# Editing an antibody Fv against a DUF2624 protein

The target was a DUF2624 domain-containing protein from Cerasibacillus.

Target sequence: MSEFLMELIKRRIKLITTEEILSYSKQYGFSISRPEAVAIMNYLKTTPIEALQSKKSLISNLEKLTTVATAKKAEKLLNQLIKTYGLDYLFKD

Starting Fv, with the heavy (HC) and light (LC) chains each numbered sequentially: VH: EVQLVQSGPELKKPGASVKVSCKASGYNIGAFPINWVRQAPGQGLEWMGWILPWVDYPTYADDFKGRFVFSLDTSVSTAYLQISSLKAEDTAVYYCERKGRHSNWGQGTLVTVSS VL: DIQVTQSPSSLSASVGDRVTITCITSTDSNGDRNWYQQKPGKVPKLLISGAYDLQPGVPSRFSGSGSGTDFTLTISSLQPEDVATYYCLQLYKGLLTFGQGTKVEIK

Here is the predicted structure of the unmutated complex.
């Protein structure tokens, strides 16, 4: 199951657009700029899925691409989503 | 304001199929999972499963693997539950729910299966 | 096989009474633990998420406690508008399971 879901996630990431990132960020309560959304899109598309399964790596890179404040808020949200939807099995750490 | 509006009641015969719609407004339906919950008359709530909109991926509880199909059409902001080969025991109210920081429920759709 | 058992299945109490509903699960989960209220003829409503977090607009007489396989909904002073069936919900490995429900009535 998780391998099949991971393959679907991988395919979805390859198709993600800047507009989708901006839309999702607003839905989750973030205020990010278009240049930040472009940078996040490029990071997602160029990073192997195995590296994206590291919460620490995701948050560290988000900090570099945006701000410390955005990264802290994102870490809190990520942990809430993992708990709410039972997604801990998708992450290595 | 987030709203989930479901299609109206259905009366079906055994062996028929039904498709319940759940139209979302006030948020992007592609941002949060949609749960499907069944409640037979006089009975408790049963979780049927959910659909992850990010990857269009349904998960079904064991009792709902087979005849039950979840789908999502983000272009019309609508989630669907399709039940095939209807049985009398499928008579129930079917709810959609957006699961997230908040919980929003559709009004329920009564499906009655009677010979 | 994941099982979630509520206790009691029904209760009758007086206005002002303290009411406790317990949910016992067959598995220990670090996932979400929720309580729902369903008044007669109405759709269900989330009261508490994460075992403890009271939802906006829910009266403060409602509270949640517990961890592991045992969690509890408490109504500190039962009111007439609290007549409903209450359901707990456990998330375990991507699956959600409702308890069978507890029907609360006024004497």
């Amino acid at each position: 199951m998780s391998e099949f879901l991971m393959e679907l996630i991988k395919r979805r990431i390859k198709l993600i657009t800047t507009e989708e990132i901006l839309s999702y960020s607003k839905q989750y309560g973030f205020s990010i700029s278009r240049p930040e959304a472009v940078a996040i899109m490029n990071y997602l598309k160029t990073t192997p899925i195995e590296a994206l399964q590291s919460k620490k790596s995701l948050i560290s890179n988000l900090e570099k691409l945006t701000t410390v404040a955005t990264a802290k808020k994102a870490e809190k949200l990520l942990n809430q989503l993992i708990k709410t939807y039972g997604l801990d099995y998708l992450f290595k750490d | 304001e987030v709203q989930l509006v479901q299609s109206g009641p259905e009366l079906k015969k055994p062996g028929a199929s039904v498709k319940v719609s759940c139209k979302a407004s006030g948020y992007n339906i592609g941002a949060f999972p949609i749960n499907w919950v069944r409640q037979a008359p006089g009975q408790g709530l049963e979780w049927m499963g959910w659909i992850l909109p990010w990857v269009d991926y349904p998960t079904y509880a064991d009792d709902f693997k087979g005849r039950f199909v979840f789908s999502l059409d983000t272009s019309v902001s609508t989630a669907y539950l399709q039940i095939s080969s209807l049985k009398a025991e499928d008579t129930a109210v079917y709810y959609c729910e957006r699961k997230g920081r908040h919980s929003n429920w559709g009004q329920g759709t009564l499906v009655t299966v009677s010979s | 096989d994941i099982q979630v058992t509520q206790s009691p299945s029904s209760l009758s109490a007086s206005v002002g009474d303290r009411v406790t509903i317990t949910c016992i699960t067959s598995t220990d989960s670090n996932g979400d633990r929720n309580w729902y209220q369903q008044k007669p003829g109405k759709v269900p409503k989330l009261l508490i998420s994460g075992a403890y977090d009271l939802q906006p607009g829910v009266p403060s007489r409602f509270s949640g406690s517990g961890s592991g396989t045992d969690f509890t909904l408490t109504i500190s002073s039962l009111q007439p508008e609290d007549v409903a069936t209450y359901y707990c919900l456990q998330l375990y490995k991507g699956l959600l399971t409702f308890g069978q429900g507890t029907k609360v009535e006024i004497k």

All structures here were computer models, and every effect on binding was predicted from them rather than measured.

## The first heavy-chain loop

The first mutant, HC Ala31Leu, ranked far lower than the starting design, which stayed on as the parent sequence, the best design so far. HC Ala31 had rested against target Tyr24 and Gln27, with a backbone hydrogen bond to target Tyr28. The mutant could not be placed reliably on the target, so its contacts were unknown. One inference is that a leucine reached too far for a spot that had held only a methyl group.

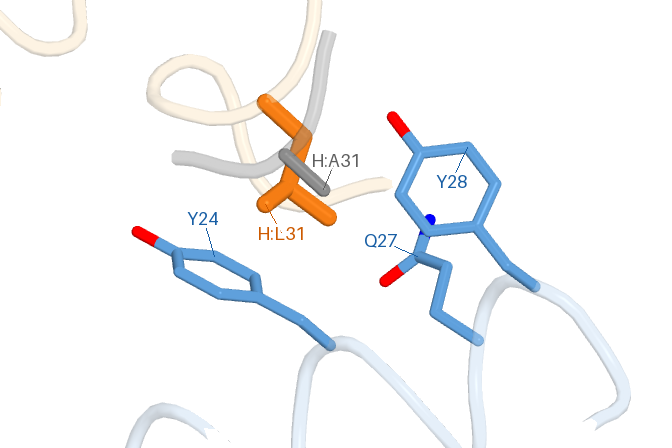
HC Ala31Leu near target Tyr24, Gln27 and Tyr28, with the old side chain in gray, the new one in orange and target residues in blue. Only one of the repeated predictions is pictured each time, with dashes for its possible hydrogen bonds; a bond that most other predictions lack is treated as absent in the text.

Predicted affinity was lower for HC Phe32Val. The phenylalanine had leaned on target Tyr28, and no dependable model showed what the valine did. A short, branched side chain may have been unable to reach that tyrosine.

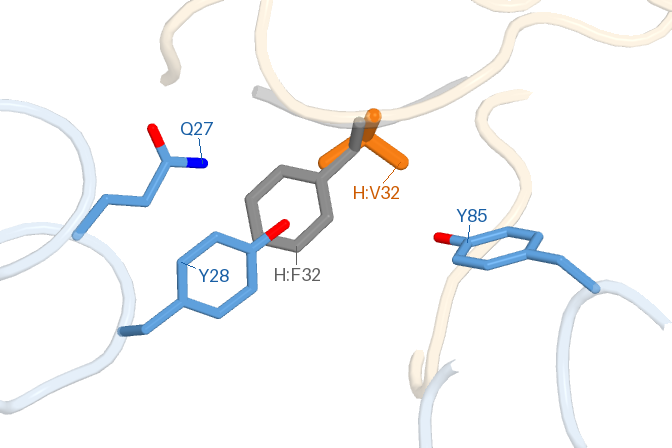
HC Phe32Val with target Gln27, Tyr28 and Tyr85.

## The light-chain loops and HC CDR1

LC Asp32Asn/Leu91Tyr came out far behind the parent sequence in the prediction. LC Asp32, in CDR1, had touched target Thr84 and shared a main-chain hydrogen bond with target Lys83. LC Leu91, in CDR3, had covered target Thr84, Tyr85 and Gly86. A bulky ring might have crowded that stretch, but the mutant's binding geometry was uncertain, and the effects of the two edits could not be separated.

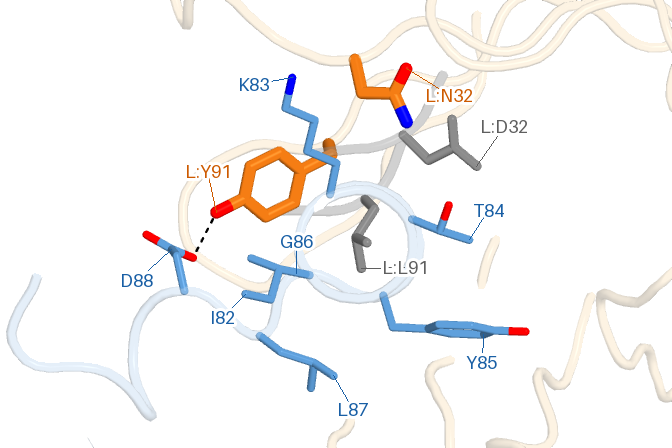
LC Asp32Asn/Leu91Tyr beside the target segment from Ile82 to Asp88.

HC Ala31Phe, made together with LC Ser29Val, ranked lower. LC Ser29 had no consistent contact with the target, whereas HC Ala31 sat against target Tyr24 and Gln27. No trustworthy complex emerged. Crowding at HC position 31 was again plausible, although size alone could not explain why this pair cost less than the single leucine.

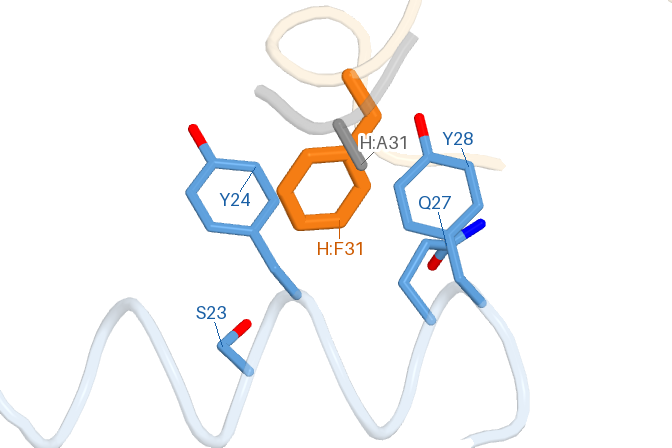
HC Ala31Phe with target Ser23, Tyr24, Gln27 and Tyr28.

With HC Asn28Gln/Phe32His, predicted affinity was lower than for the parent sequence. HC Asn28 had hydrogen-bonded to target Ser23 and met target Gln27 through both packing and a backbone hydrogen bond. Glutamine's extra carbon could have misplaced the amide, or histidine could have suited target Tyr28 less well than phenylalanine. The model was too uncertain to decide.

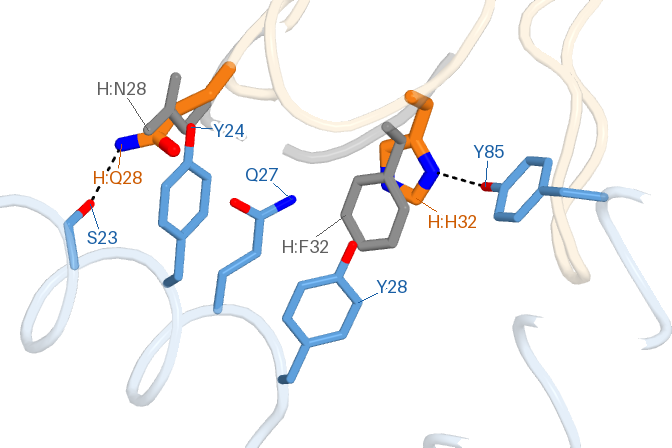
HC Asn28Gln/Phe32His near target Ser23, Tyr24, Gln27 and Tyr28.

## LC CDR3 at target Thr84 and Tyr85

LC Leu91Glu ranked far lower. The leucine had lain over target Thr84, Tyr85 and Gly86, none of which offered a positive charge. Partly burying a carboxylate there was probably costly, though no reliable structure was available to support this.

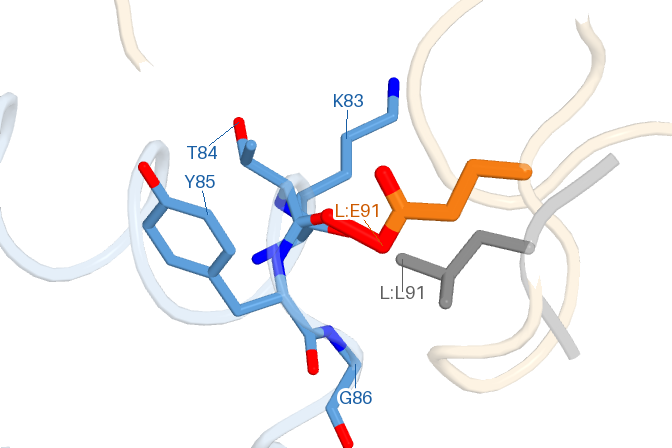
LC Leu91Glu with target Lys83, Thr84, Tyr85 and Gly86.

LC Leu91Asn came out about level in the prediction and was not kept. In place of the leucine's packing, the asparagine made a hydrogen bond to the backbone of target Thr84. Elsewhere, HC Trp54 lost its hydrogen bond to target Tyr28 and its contact with target Tyr85. The site apparently tolerated a neutral polar group that could find a partner.

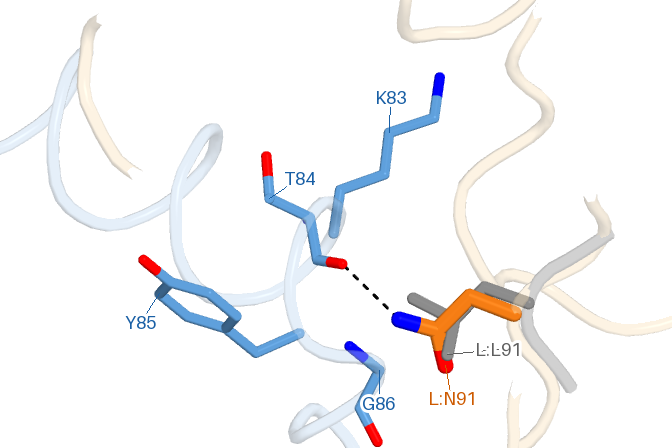
LC Leu91Asn beside target Lys83 through Gly86.

## HC CDR3 and CDR1

Predicted affinity was lower for HC Arg101Tyr. This CDR3 arginine had made no lasting contact with the target, and the tyrosine mutant had no well-defined placement, so the contacts did not explain the loss.

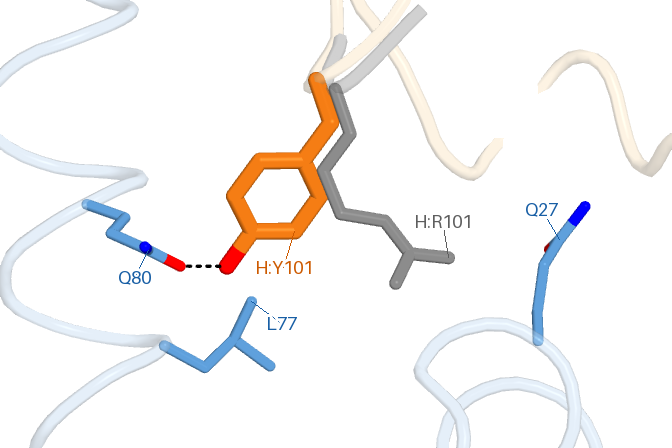
HC Arg101Tyr with target Gln27, Leu77 and Gln80.

HC Phe32Glu/Arg101Val ranked higher and became the parent sequence. HC Glu32 still lay against target Tyr28 and now hydrogen-bonded to it as well, as suits a carboxylate beside a tyrosine hydroxyl. HC Val101 settled against target Tyr28, Gln80 and Leu81, bringing a small hydrophobic group to a largely nonpolar patch.

Other contacts shifted too. HC Leu52 reached target Leu5, HC Asn28 and Ala31 stopped packing against target Gln27, and HC Ala31 lost its backbone bond to target Tyr28. The new interactions presumably outweighed these losses, but neither edit was tested alone, so the credit belonged to the pair.

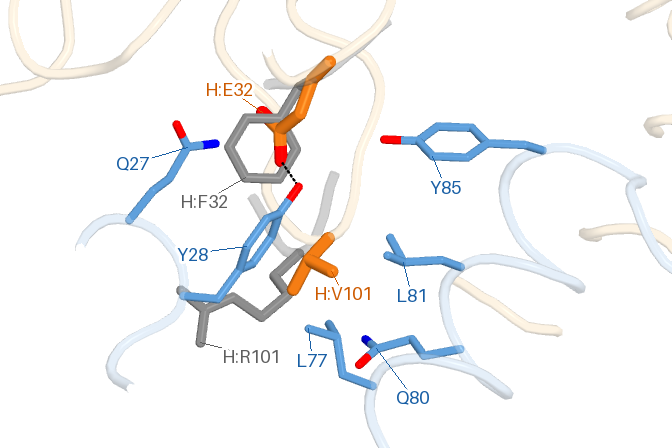
HC Phe32Glu/Arg101Val with target Tyr28, Gln80, Leu81 and their neighbours.

HC Lys99Met came out behind the new parent sequence in the prediction. The lysine had lain along target Thr84 and Tyr85, with a backbone hydrogen bond to the latter. Methionine offers a similarly long chain without the charge, so the amino group may have mattered, but the mutant's contacts could not be established.

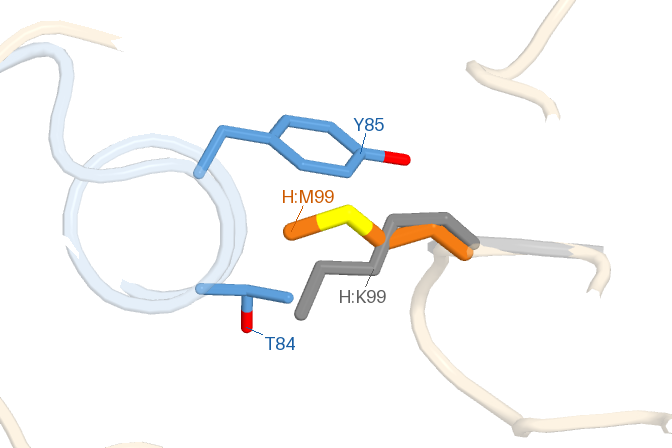
HC Lys99Met with target Thr84 and Tyr85.

## LC CDR1 and HC CDR2

On its own, LC Asp32Asn ranked lower. The asparagine touched target Lys83 but lacked the aspartate's main-chain bond to it and the contact with target Thr84. In the heavy chain, Trp50 gained contact with target Leu87, and Leu52 left target Leu5. HC Trp54 exchanged target Tyr85 for packing against target Arg12 and a hydrogen bond to target Tyr24. The negative charge may have helped hold the light-chain loop near target Lys83: even a backbone bond can depend on the side chain.

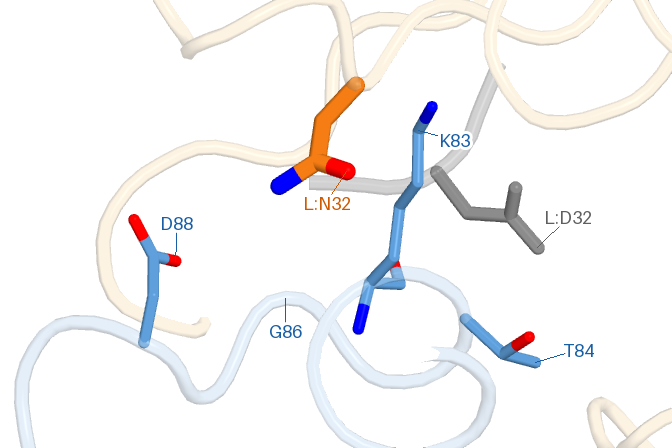
LC Asp32Asn near target Lys83, Thr84, Gly86 and Asp88.

Combining HC Val55Pro with LC Asp32Leu gave a far lower predicted affinity. HC Val55 had nestled against target Leu8, Ile9 and Arg12, while LC Asp32 had engaged target Lys83 and Thr84. No convincing arrangement was found for the mutant. Proline could have distorted HC CDR2, and leucine removed the light-chain charge, so either or both may have been responsible.

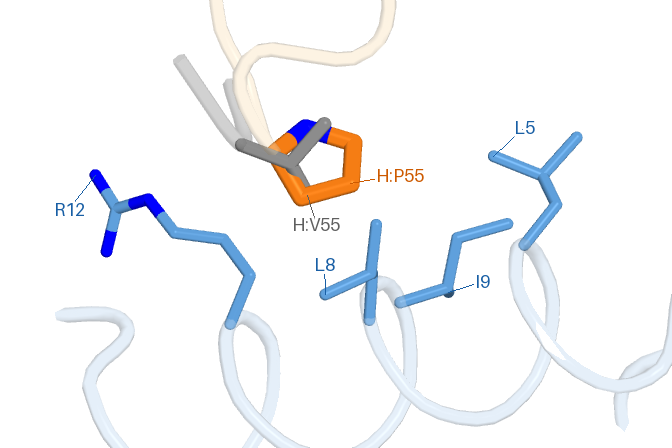
HC Val55Pro with target Leu5, Leu8, Ile9 and Arg12.

## HC CDR1 at target Tyr24 and Tyr28

HC Ala31Pro came out ahead in the prediction and was carried forward. In the parent sequence the alanine now touched only target Tyr24, whereas proline met both Tyr24 and Tyr28. HC Trp54 gained packing against target Arg12 and Ile13 and a hydrogen bond to target Tyr24. Meanwhile HC Trp50 and Trp54 lost contact with target Tyr85, and HC Leu52 with target Leu5.

Proline's compact ring probably added nonpolar surface without projecting as far as leucine or phenylalanine, and it may have stiffened the loop. Those larger residues, however, had been tried in an earlier parent sequence.

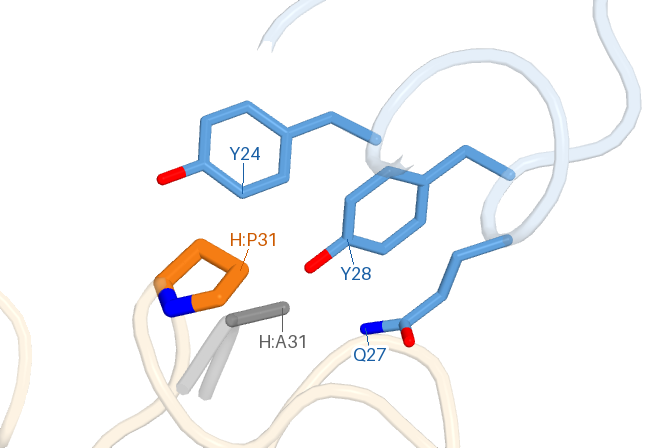
HC Ala31Pro with target Tyr24, Gln27 and Tyr28.

## The CDR3 loops around target Tyr85

Predicted affinity was higher with LC Leu91Ile, and this edit joined the parent sequence. By this stage the leucine touched target Tyr85 and Gly86; isoleucine instead met target Thr84 and Tyr85. HC Asn35 gained a hydrogen bond to target Tyr85, HC Trp50 returned to that tyrosine, and LC Lys93 reached target Tyr89. Moving the branch nearer the backbone, with no change in size, seemed to let both chains fit better around target Tyr85.

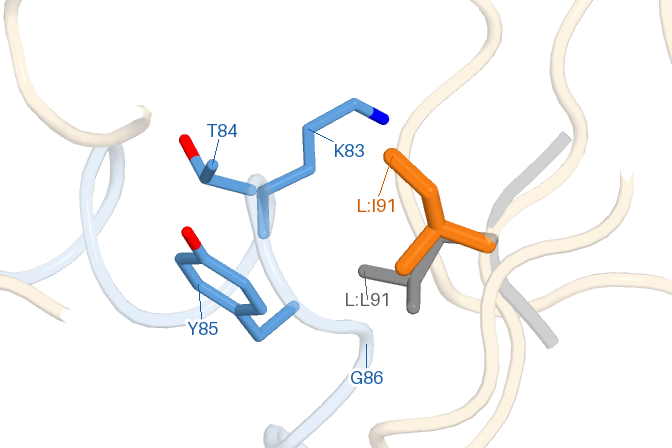
LC Leu91Ile with target Lys83, Thr84, Tyr85 and Gly86.

LC Leu96Phe ranked about the same and was not adopted. Both side chains rested on target Tyr85, but in the mutant HC Lys99 no longer packed against it. The larger ring may simply have redistributed contact around an already well-covered residue.

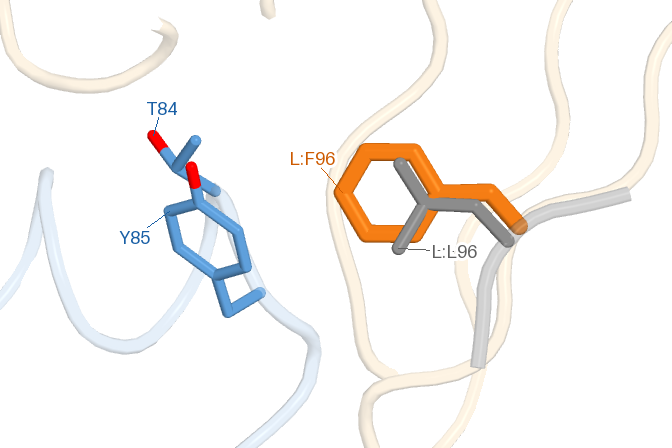
LC Leu96Phe beside target Thr84 and Tyr85.

HC Lys99Met with LC Leu95Arg came out behind in the prediction. The methionine preserved the lysine's packing against target Thr84 and Tyr85 and its backbone bond, while LC position 95 made no stable target contact before or after. LC Gly94 gained a main-chain bond to target Gly86. However, HC Asn35 and Trp50 lost their interactions with target Tyr85, and HC Asn28 its contact with target Tyr24. The result agreed with the earlier loss from HC Lys99Met alone, though the arginine could also have contributed.

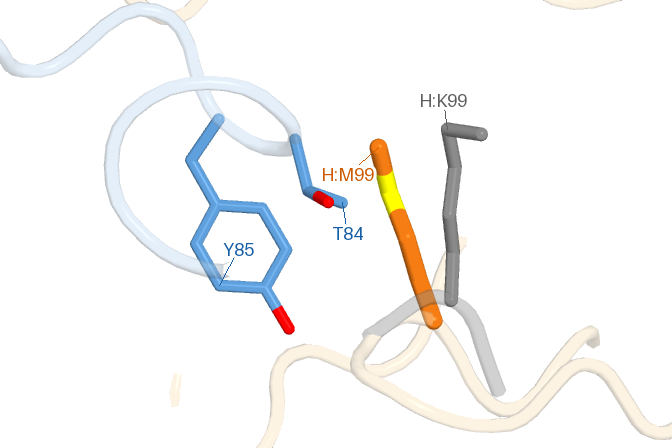
HC Lys99Met beside target Thr84 and Tyr85.

## The interface as a whole

The best design carried HC Ala31Pro/Phe32Glu/Arg101Val and LC Leu91Ile. It ranked far higher than the starting Fv, and its interface was modelled with confidence.

Final sequence: VH: EVQLVQSGPELKKPGASVKVSCKASGYNIGPEPINWVRQAPGQGLEWMGWILPWVDYPTYADDFKGRFVFSLDTSVSTAYLQISSLKAEDTAVYYCERKGVHSNWGQGTLVTVSS VL: DIQVTQSPSSLSASVGDRVTITCITSTDSNGDRNWYQQKPGKVPKLLISGAYDLQPGVPSRFSGSGSGTDFTLTISSLQPEDVATYYCLQIYKGLLTFGQGTKVEIK

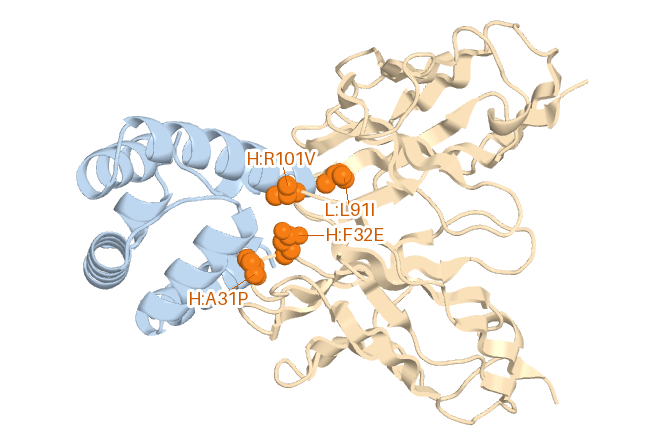
The final complex, with the target in pale blue, the binder in pale orange and side chains that differ from the start as orange spheres.

The predictions favored a binder that closely surrounded the target's tyrosines. At target Tyr24 and Tyr28, this meant a compact proline at HC 31, plus the pairing of a hydrogen-bonding glutamate at HC 32 with a small hydrophobic valine at HC 101. Around target Tyr85, they favored isoleucine at LC 91 and lysine at HC 99, alongside HC Pro33, Asn35 and Trp50 and LC Leu96. Aspartate was preferred at LC 32, which joined LC Lys93 and Gly94 in bonding to the target's main chain. HC Trp54, Val55 and Tyr57 covered the target's N-terminal helix with aromatic and aliphatic groups, although none was varied alone.

The predictions argued against long or bulky side chains at HC 31, valine at HC 32, tyrosine at HC 101, a negative charge at LC 91, and the uncharged replacements tried at HC 99 and LC 32.